Binding an Anaerococcus helix-turn-helix protein with an antibody Fv

The starting design is an antibody Fv, with chains VH and VL, set against an HTH cro/C1-type domain-containing protein from Anaerococcus. None of these binders has been made or tested; every structure and outcome is computed.

Target: MKINSLKIKMIMLEKGYNNGTLADKMGSTRQWLGAVLNRGHATMNYISKLAKALDVEPKEIIKPED

Starting design: VH: QVQLVQSGAEVKKPGSSVKVSCKASGGSISKLRISWVRQAPGQGLEWMGWILRKYDKTNYAQKFQGRVIITADESSNTAYMELNSLKSEDTAVYYCAKFPEGYDSDDDDDSDSALDIWGQGTMVTVSS VL: DIVLTQTPLSLPVSLGDQASISCRSSQSLLEDDGEYFLHWYLQKPGQSPKLLIYKVSNRFSGVPDRFSGSGSGTDFTLKISRVEAEDLGVYFCSQTDEDARLTFGAGTKLELK

This is the structural model for those sequences.
């Protein structure tokens, strides 16, 4: 599933997260989150955890696949 | 810099519980993700779970779900692993170990998914 | 669940030999192959395990350059270019997933012939 990494990073900036603090809130690792944001896609389960940690709906951070 | 020092060896009867401590120095336990790993005599390593006290999160391996309780006490800078309903096959050395997380000064460290510092181990013997 | 299969389980060597240890995962460790969270630990006799190599090929602080890691997909290798007495012990590969859950291989005992 494609994700909007730029929008996710902008939401993180607004809410005061870095990769480490957001990953900790998700129960993930900083390196795993960094890899996900760099490659621009993730599993639906990971997207769900990411959206919950950011307090947004998944549709706000998902992109249609081309 | 961080060191993890564990409590001493224990001998337990089947059906009882054990609580192993892991005291941190050189860092705050609340900012560390502390993992517990055990090793039965002559066997490999088996991950049990972790705690990240800052966010009140725990994660347990399925095998130990319902029998293991991992906690941390910020005032004593100590993590604990409690294993209930002990059986003879729970005889093992129990290790605490940390992920390199919770410190902003090392944000460029790419090792935060590996256990970089380990305690000395605690032998728990369960015998009738 | 991910299973890590190490081969061989026992590796007898002479000092100065090159040694090679394999770790194979039951499935790819990351769906789109940017980084692999596969690590190597050494447990010397009577000691706690110690981190040796993280993320496939990165040597942890203080680890000699005779240790090297490589691999991708499902196949990973640890090499020791010249075995020294201090290198004897049990080598474990390990994988860390997206929830910081760990899986360990069964271990490879590096021992003298």

Numbering is sequential along each chain. Residues marked VH or VL are the binder's, and unmarked ones are the target's.

VH R33 forms a salt bridge with D24, CDR-H2 lies against the stretch from D24 to G27, and the acidic CDR-H3 hydrogen-bonds to helix residues R30 and Q31. CDR-L1 rests on Q31, W32 and R39, while VL E98 and VL D99 in CDR-L3 pair with K49.

1. Q: VL D33, in CDR-L1, has no lasting target contact. With D to T at position 33, does the variant bind more tightly than the starting design? A: Yes, more tightly, as predicted. VL T33 packs against W32 and A35, and VL E31 and VL E35 gain contacts. A small neutral side chain probably suits this nonpolar patch better than a carboxylate. This variant becomes the running best.

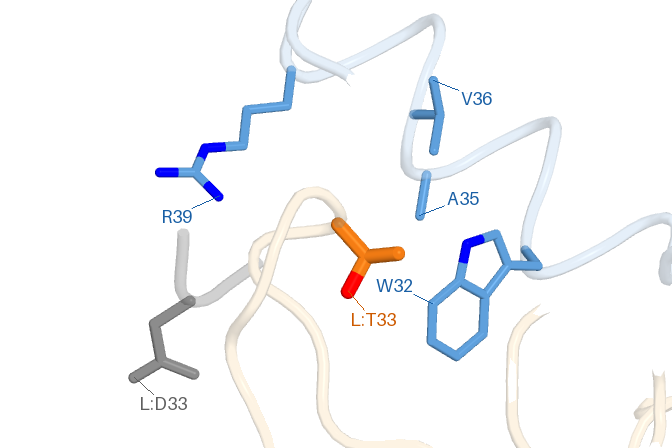
VL D to T at position 33 near W32, A35, V36 and R39, with the old side chain gray, the new one orange and the target blue. The close-ups each come from a single predicted structure, whose polar contacts are dashed; the text goes by what most predictions agree on, which may be fewer bonds.

2. Q: VH takes Y to I at position 55, G to L at 102, D to N at 107 and D to Y at 112. VH Y55 lies on D24 and K25, VH G102 grazes D24, VH D107 bonds to R30, and VH D112 bonds to the R30 and Q31 backbone. Good idea or bad idea for binding? A: Bad idea; predicted binding drops. VH N107 and VH Y112 let go of R30, and VH K54 displaces VH R33 as D24's partner. The lost bonds may matter, but no replacement can be singled out.

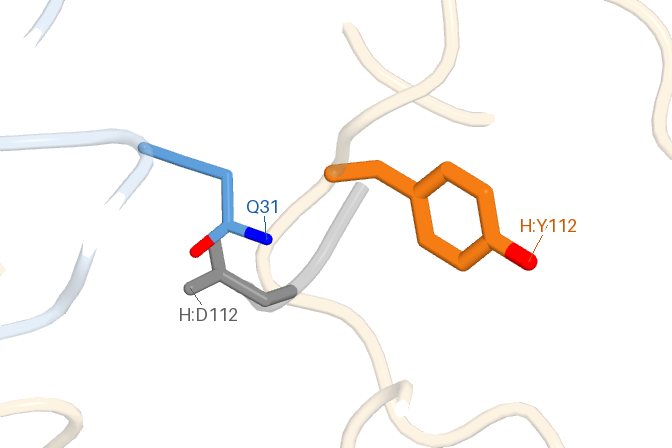
VH D to Y at position 112 beside Q31, with the old binder laid onto the new pose.

3. Q: VH S105, in CDR-H3, brushes N18 and R30. Does S to D at position 105 weaken the interaction? A: No, the modelled interaction is essentially unaffected. VH D105 bonds to the N19 backbone while VH D104 loses its bond to N18, perhaps an even trade. The running best stays.

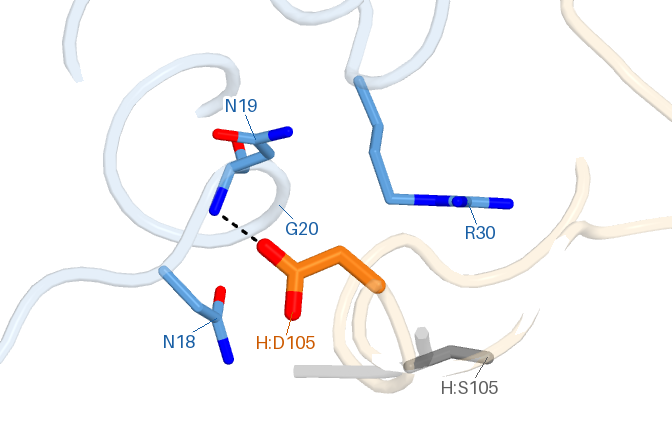
VH S to D at position 105 with N18, N19, G20 and R30.

4. Q: VL D32, in CDR-L1, skims W32, V36, R39, H41 and T43. With D to E at position 32, does the variant bind more tightly than the running best? A: No, about as tightly in the prediction. The longer side chain reaches W32 and T43, and a backbone bond to R39 forms. VH loses bonds to K25 and N18, possibly cancelling the gain. The replacement is dropped.

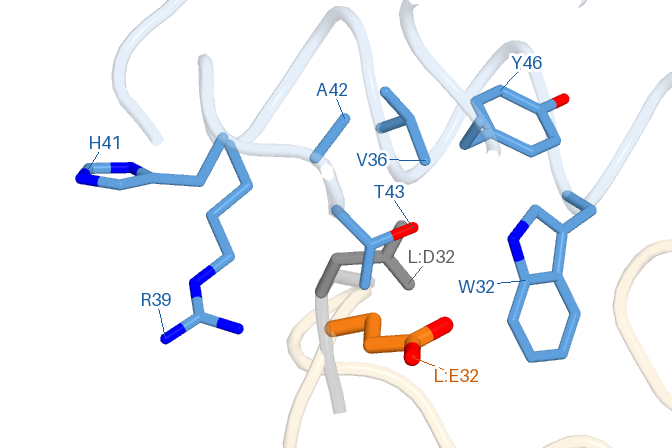
VL D to E at position 32 among W32, V36, R39, H41, T43 and Y46.

5. Q: VL K55, in CDR-L2, now only grazes Q31. Is K to N at position 55 a good idea or a bad one? A: Good idea; predicted affinity rises. VL N55 hydrogen-bonds to Q31. A short amide plausibly suits the glutamine better than a long, charged lysine. The replacement is kept.

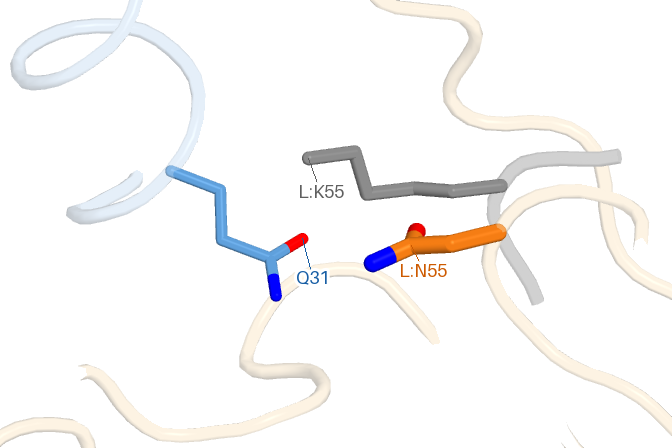
VL K to N at position 55 beside Q31.

6. Q: This variant has VH K to N at position 57 and S to D at 105, plus VL T to D at 33 and E to D at 98. VH K57 holds K25 and M26, VH S105 is free, VL T33 rests on A35, and VL E98 contacts S28, W32, Y46 and K49. Does the set weaken the interaction? A: Yes, it is predicted to. VL D33 pairs with R39, but VH N57 loses the bond to K25, the shorter VL D98 misses K49, and VL N55 releases Q31. These losses may together outweigh the new salt bridge.

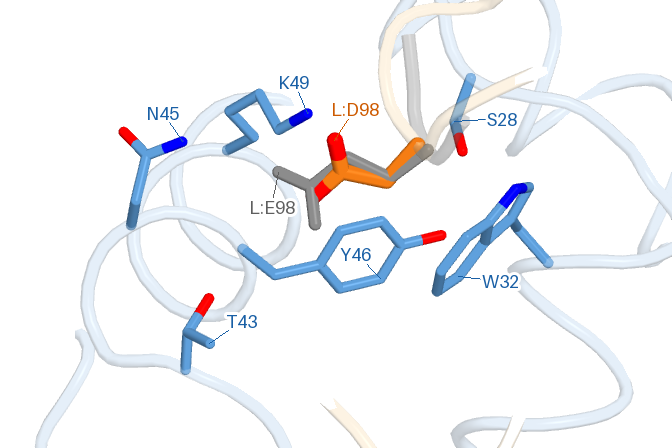
VL E to D at position 98 with S28, W32, T43, N45, Y46 and K49.

7. Q: VL L30, in CDR-L1, has no steady contact at this stage. With L to V at position 30, does the variant bind more tightly than the running best? A: No, computed binding is about the same. VL V30 makes a backbone bond to R39 and VL L29 meets W32, while the bond from VL N55 to Q31 lapses. The shifts seem to balance, and leucine stays.

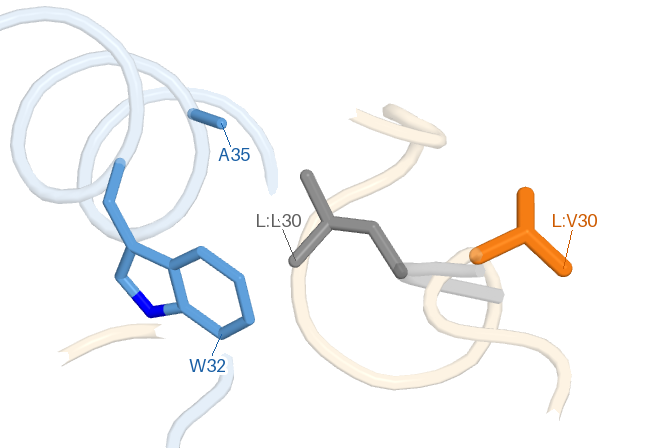
VL L to V at position 30 near W32 and A35.

8. Q: Take VH D to G at position 108, with VL T to V at 33, N to I at 55 and E to D at 98. The old residues pair with R30, rest on A35, bond to Q31 and contact S28, W32, Y46 and K49, respectively. Good idea or bad? A: Bad idea; predicted binding drops sharply. VH G108 gives up the R30 salt bridge, and VL I55 can only pack against Q31. VL V33 still packs, and VL D98 reaches K49 this time. The lost polar contacts are suspects, though none is tested alone here.

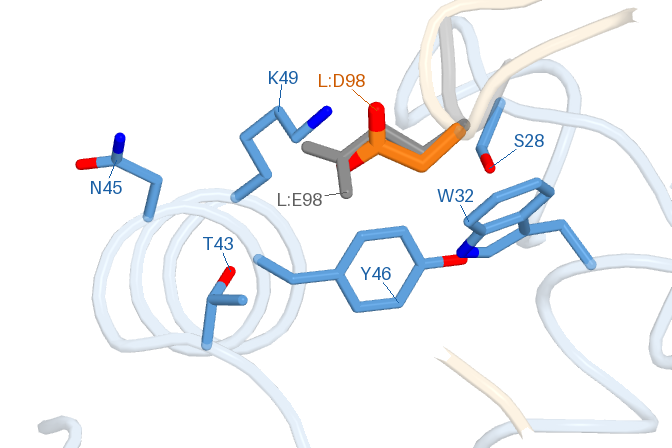
VL E to D at position 98 among S28, W32, T43, N45, Y46 and K49.

9. Q: VL D99 forms a salt bridge with K49. Does D to N at position 99 weaken the interaction? A: Yes, the modelled interaction weakens. VL N99 still hydrogen-bonds to K49. Since the two side chains have similar shapes, the negative charge is probably what counts.

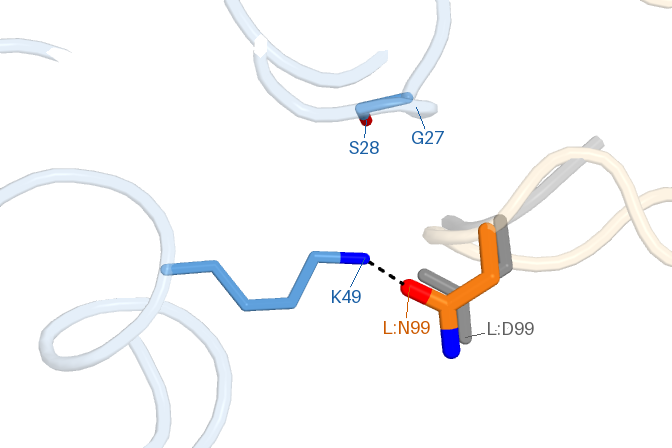
VL D to N at position 99 with G27, S28 and K49.

10. Q: VH takes D to Y at position 109, D to V at 110 and D to S at 112, and VL takes D to L at 97. VH D109 is free, VH D110 bonds to Q31, VH D112 grips T29 through Q31, and VL D97 brushes W32. Does the variant bind more tightly than the running best? A: No, far less tightly by prediction. No reliable pose emerges. Removing so much negative charge from a binder facing a basic surface may be responsible, but the replacements cannot be separated.

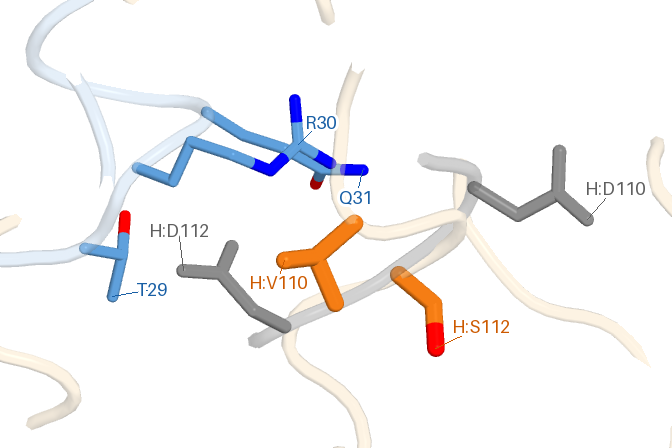
VH D to S at position 112 and D to V at 110 near T29, R30 and Q31, laid onto the earlier design's pose.

11. Q: VH takes I to V at position 29, Y to D at 55 and D to Y at 104, and VL takes G to E at 34. Of the old residues, only VH Y55 holds the target, at D24 and K25. Good idea or bad? A: Good idea; predicted affinity rises. VH D55 keeps that packing despite sitting near the like-charged D24, and the other new residues make no steady contact. VH K54 pairs with D24, VL L29 meets W32 and VL T33 meets R39. These indirect gains may help. The set is kept, with no single replacement credited.

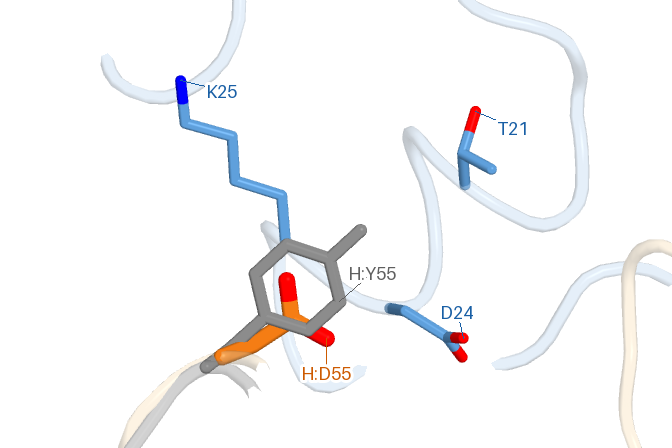
VH Y to D at position 55 with T21, D24 and K25.

12. Q: VL A100, in CDR-L3, lightly touches the target loop at G27 and T29. Does A to P at position 100 weaken the interaction? A: Yes, severely, in the prediction. The variant has no dependable pose. Proline restricts the backbone and may bend the loop that presents VL E98 and VL D99.

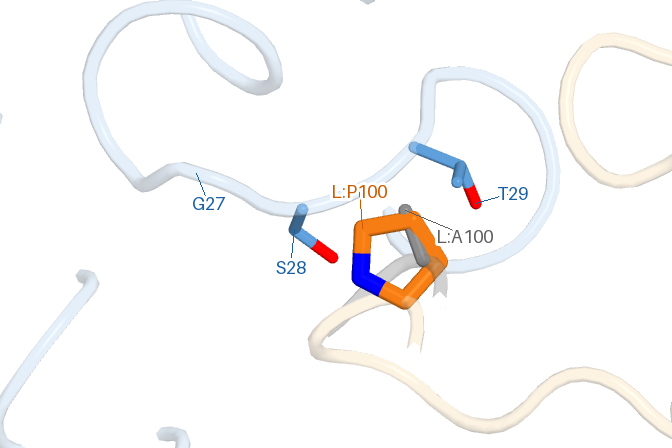
VL A to P at position 100 beside G27, S28 and T29.

13. Q: VH A114, in CDR-H3, has no stable target contact. With A to K at position 114, does the variant bind more tightly than the running best? A: Yes, it is predicted to bind more tightly. VH K114 also stays off the target, but VH D110 gains a salt bridge with R30. The lysine may reshape its acidic loop, though the contacts do not establish this. It is carried forward.

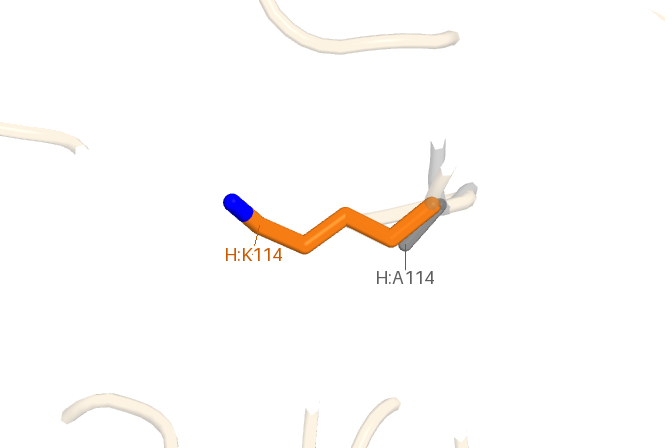
VH A to K at position 114, with no target residue close enough to draw.

14. Q: VL E98 bonds to S28 and N45, lies against W32 and Y46, and pairs with K49. Is E to L at position 98 a good idea or a bad one? A: Bad idea; predicted binding falls steeply. The complex cannot be placed with confidence. Leucine could pack against the aromatic rings but lacks the carboxylate that N45 and K49 appear to need.

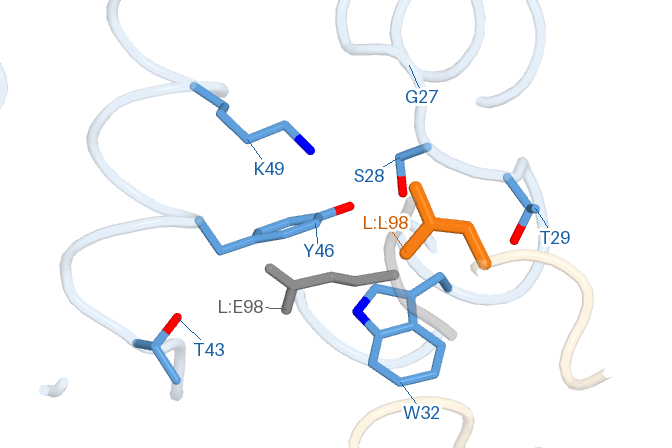
VL E to L at position 98 among G27, S28, T29, W32, T43, Y46 and K49.

15. Q: VH D110 has a salt bridge with R30. Does D to N at position 110 weaken the interaction? A: No, predicted binding is essentially unaffected. VH N110 hydrogen-bonds to R30 and packs against it. A neutral polar partner seems sufficient, so that salt bridge alone probably does not explain variant 13. The running best stays.

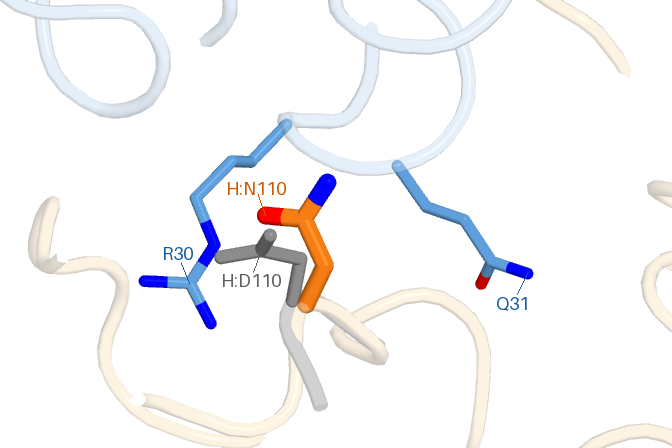
VH D to N at position 110 with R30 and Q31.

The overall best is variant 13, with a confidently modelled interface and far better predicted binding than the start. It carries VH V29, D55, Y104 and K114, and VL T33, E34 and N55.

Final design: VH: QVQLVQSGAEVKKPGSSVKVSCKASGGSVSKLRISWVRQAPGQGLEWMGWILRKDDKTNYAQKFQGRVIITADESSNTAYMELNSLKSEDTAVYYCAKFPEGYYSDDDDDSDSKLDIWGQGTMVTVSS VL: DIVLTQTPLSLPVSLGDQASISCRSSQSLLEDTEEYFLHWYLQKPGQSPKLLIYNVSNRFSGVPDRFSGSGSGTDFTLKISRVEAEDLGVYFCSQTDEDARLTFGAGTKLELK

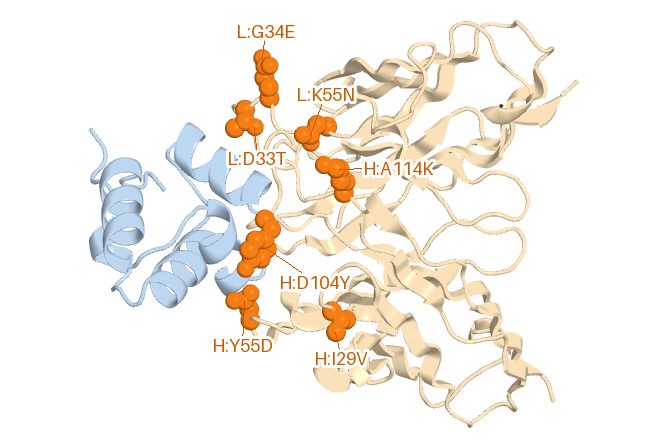
The final complex, with the target pale blue, the binder pale orange and side chains that differ from the start as orange spheres.

Against this target, the predictions favor acidic side chains facing K49: glutamate at VL 98, which also lies against W32 and Y46, and aspartate at VL 99. They favor a small neutral threonine at VL 33, near W32, A35 and R39, and a short amide at VL 55 for Q31. CDR-H3 does best with polar partners for R30 and Q31. Aspartate or asparagine serves at VH 110, aspartate stays at VH 112, and lysine helps at VH 114 without touching the target. The best design also meets D24 with the basic VH R33 and VH K54.

The predictions argue against neutralizing VL 98 or 99, putting proline at VL 100, or stripping several aspartates from CDR-H3 at once. A new contact is not enough in itself, since it often comes with a loss elsewhere.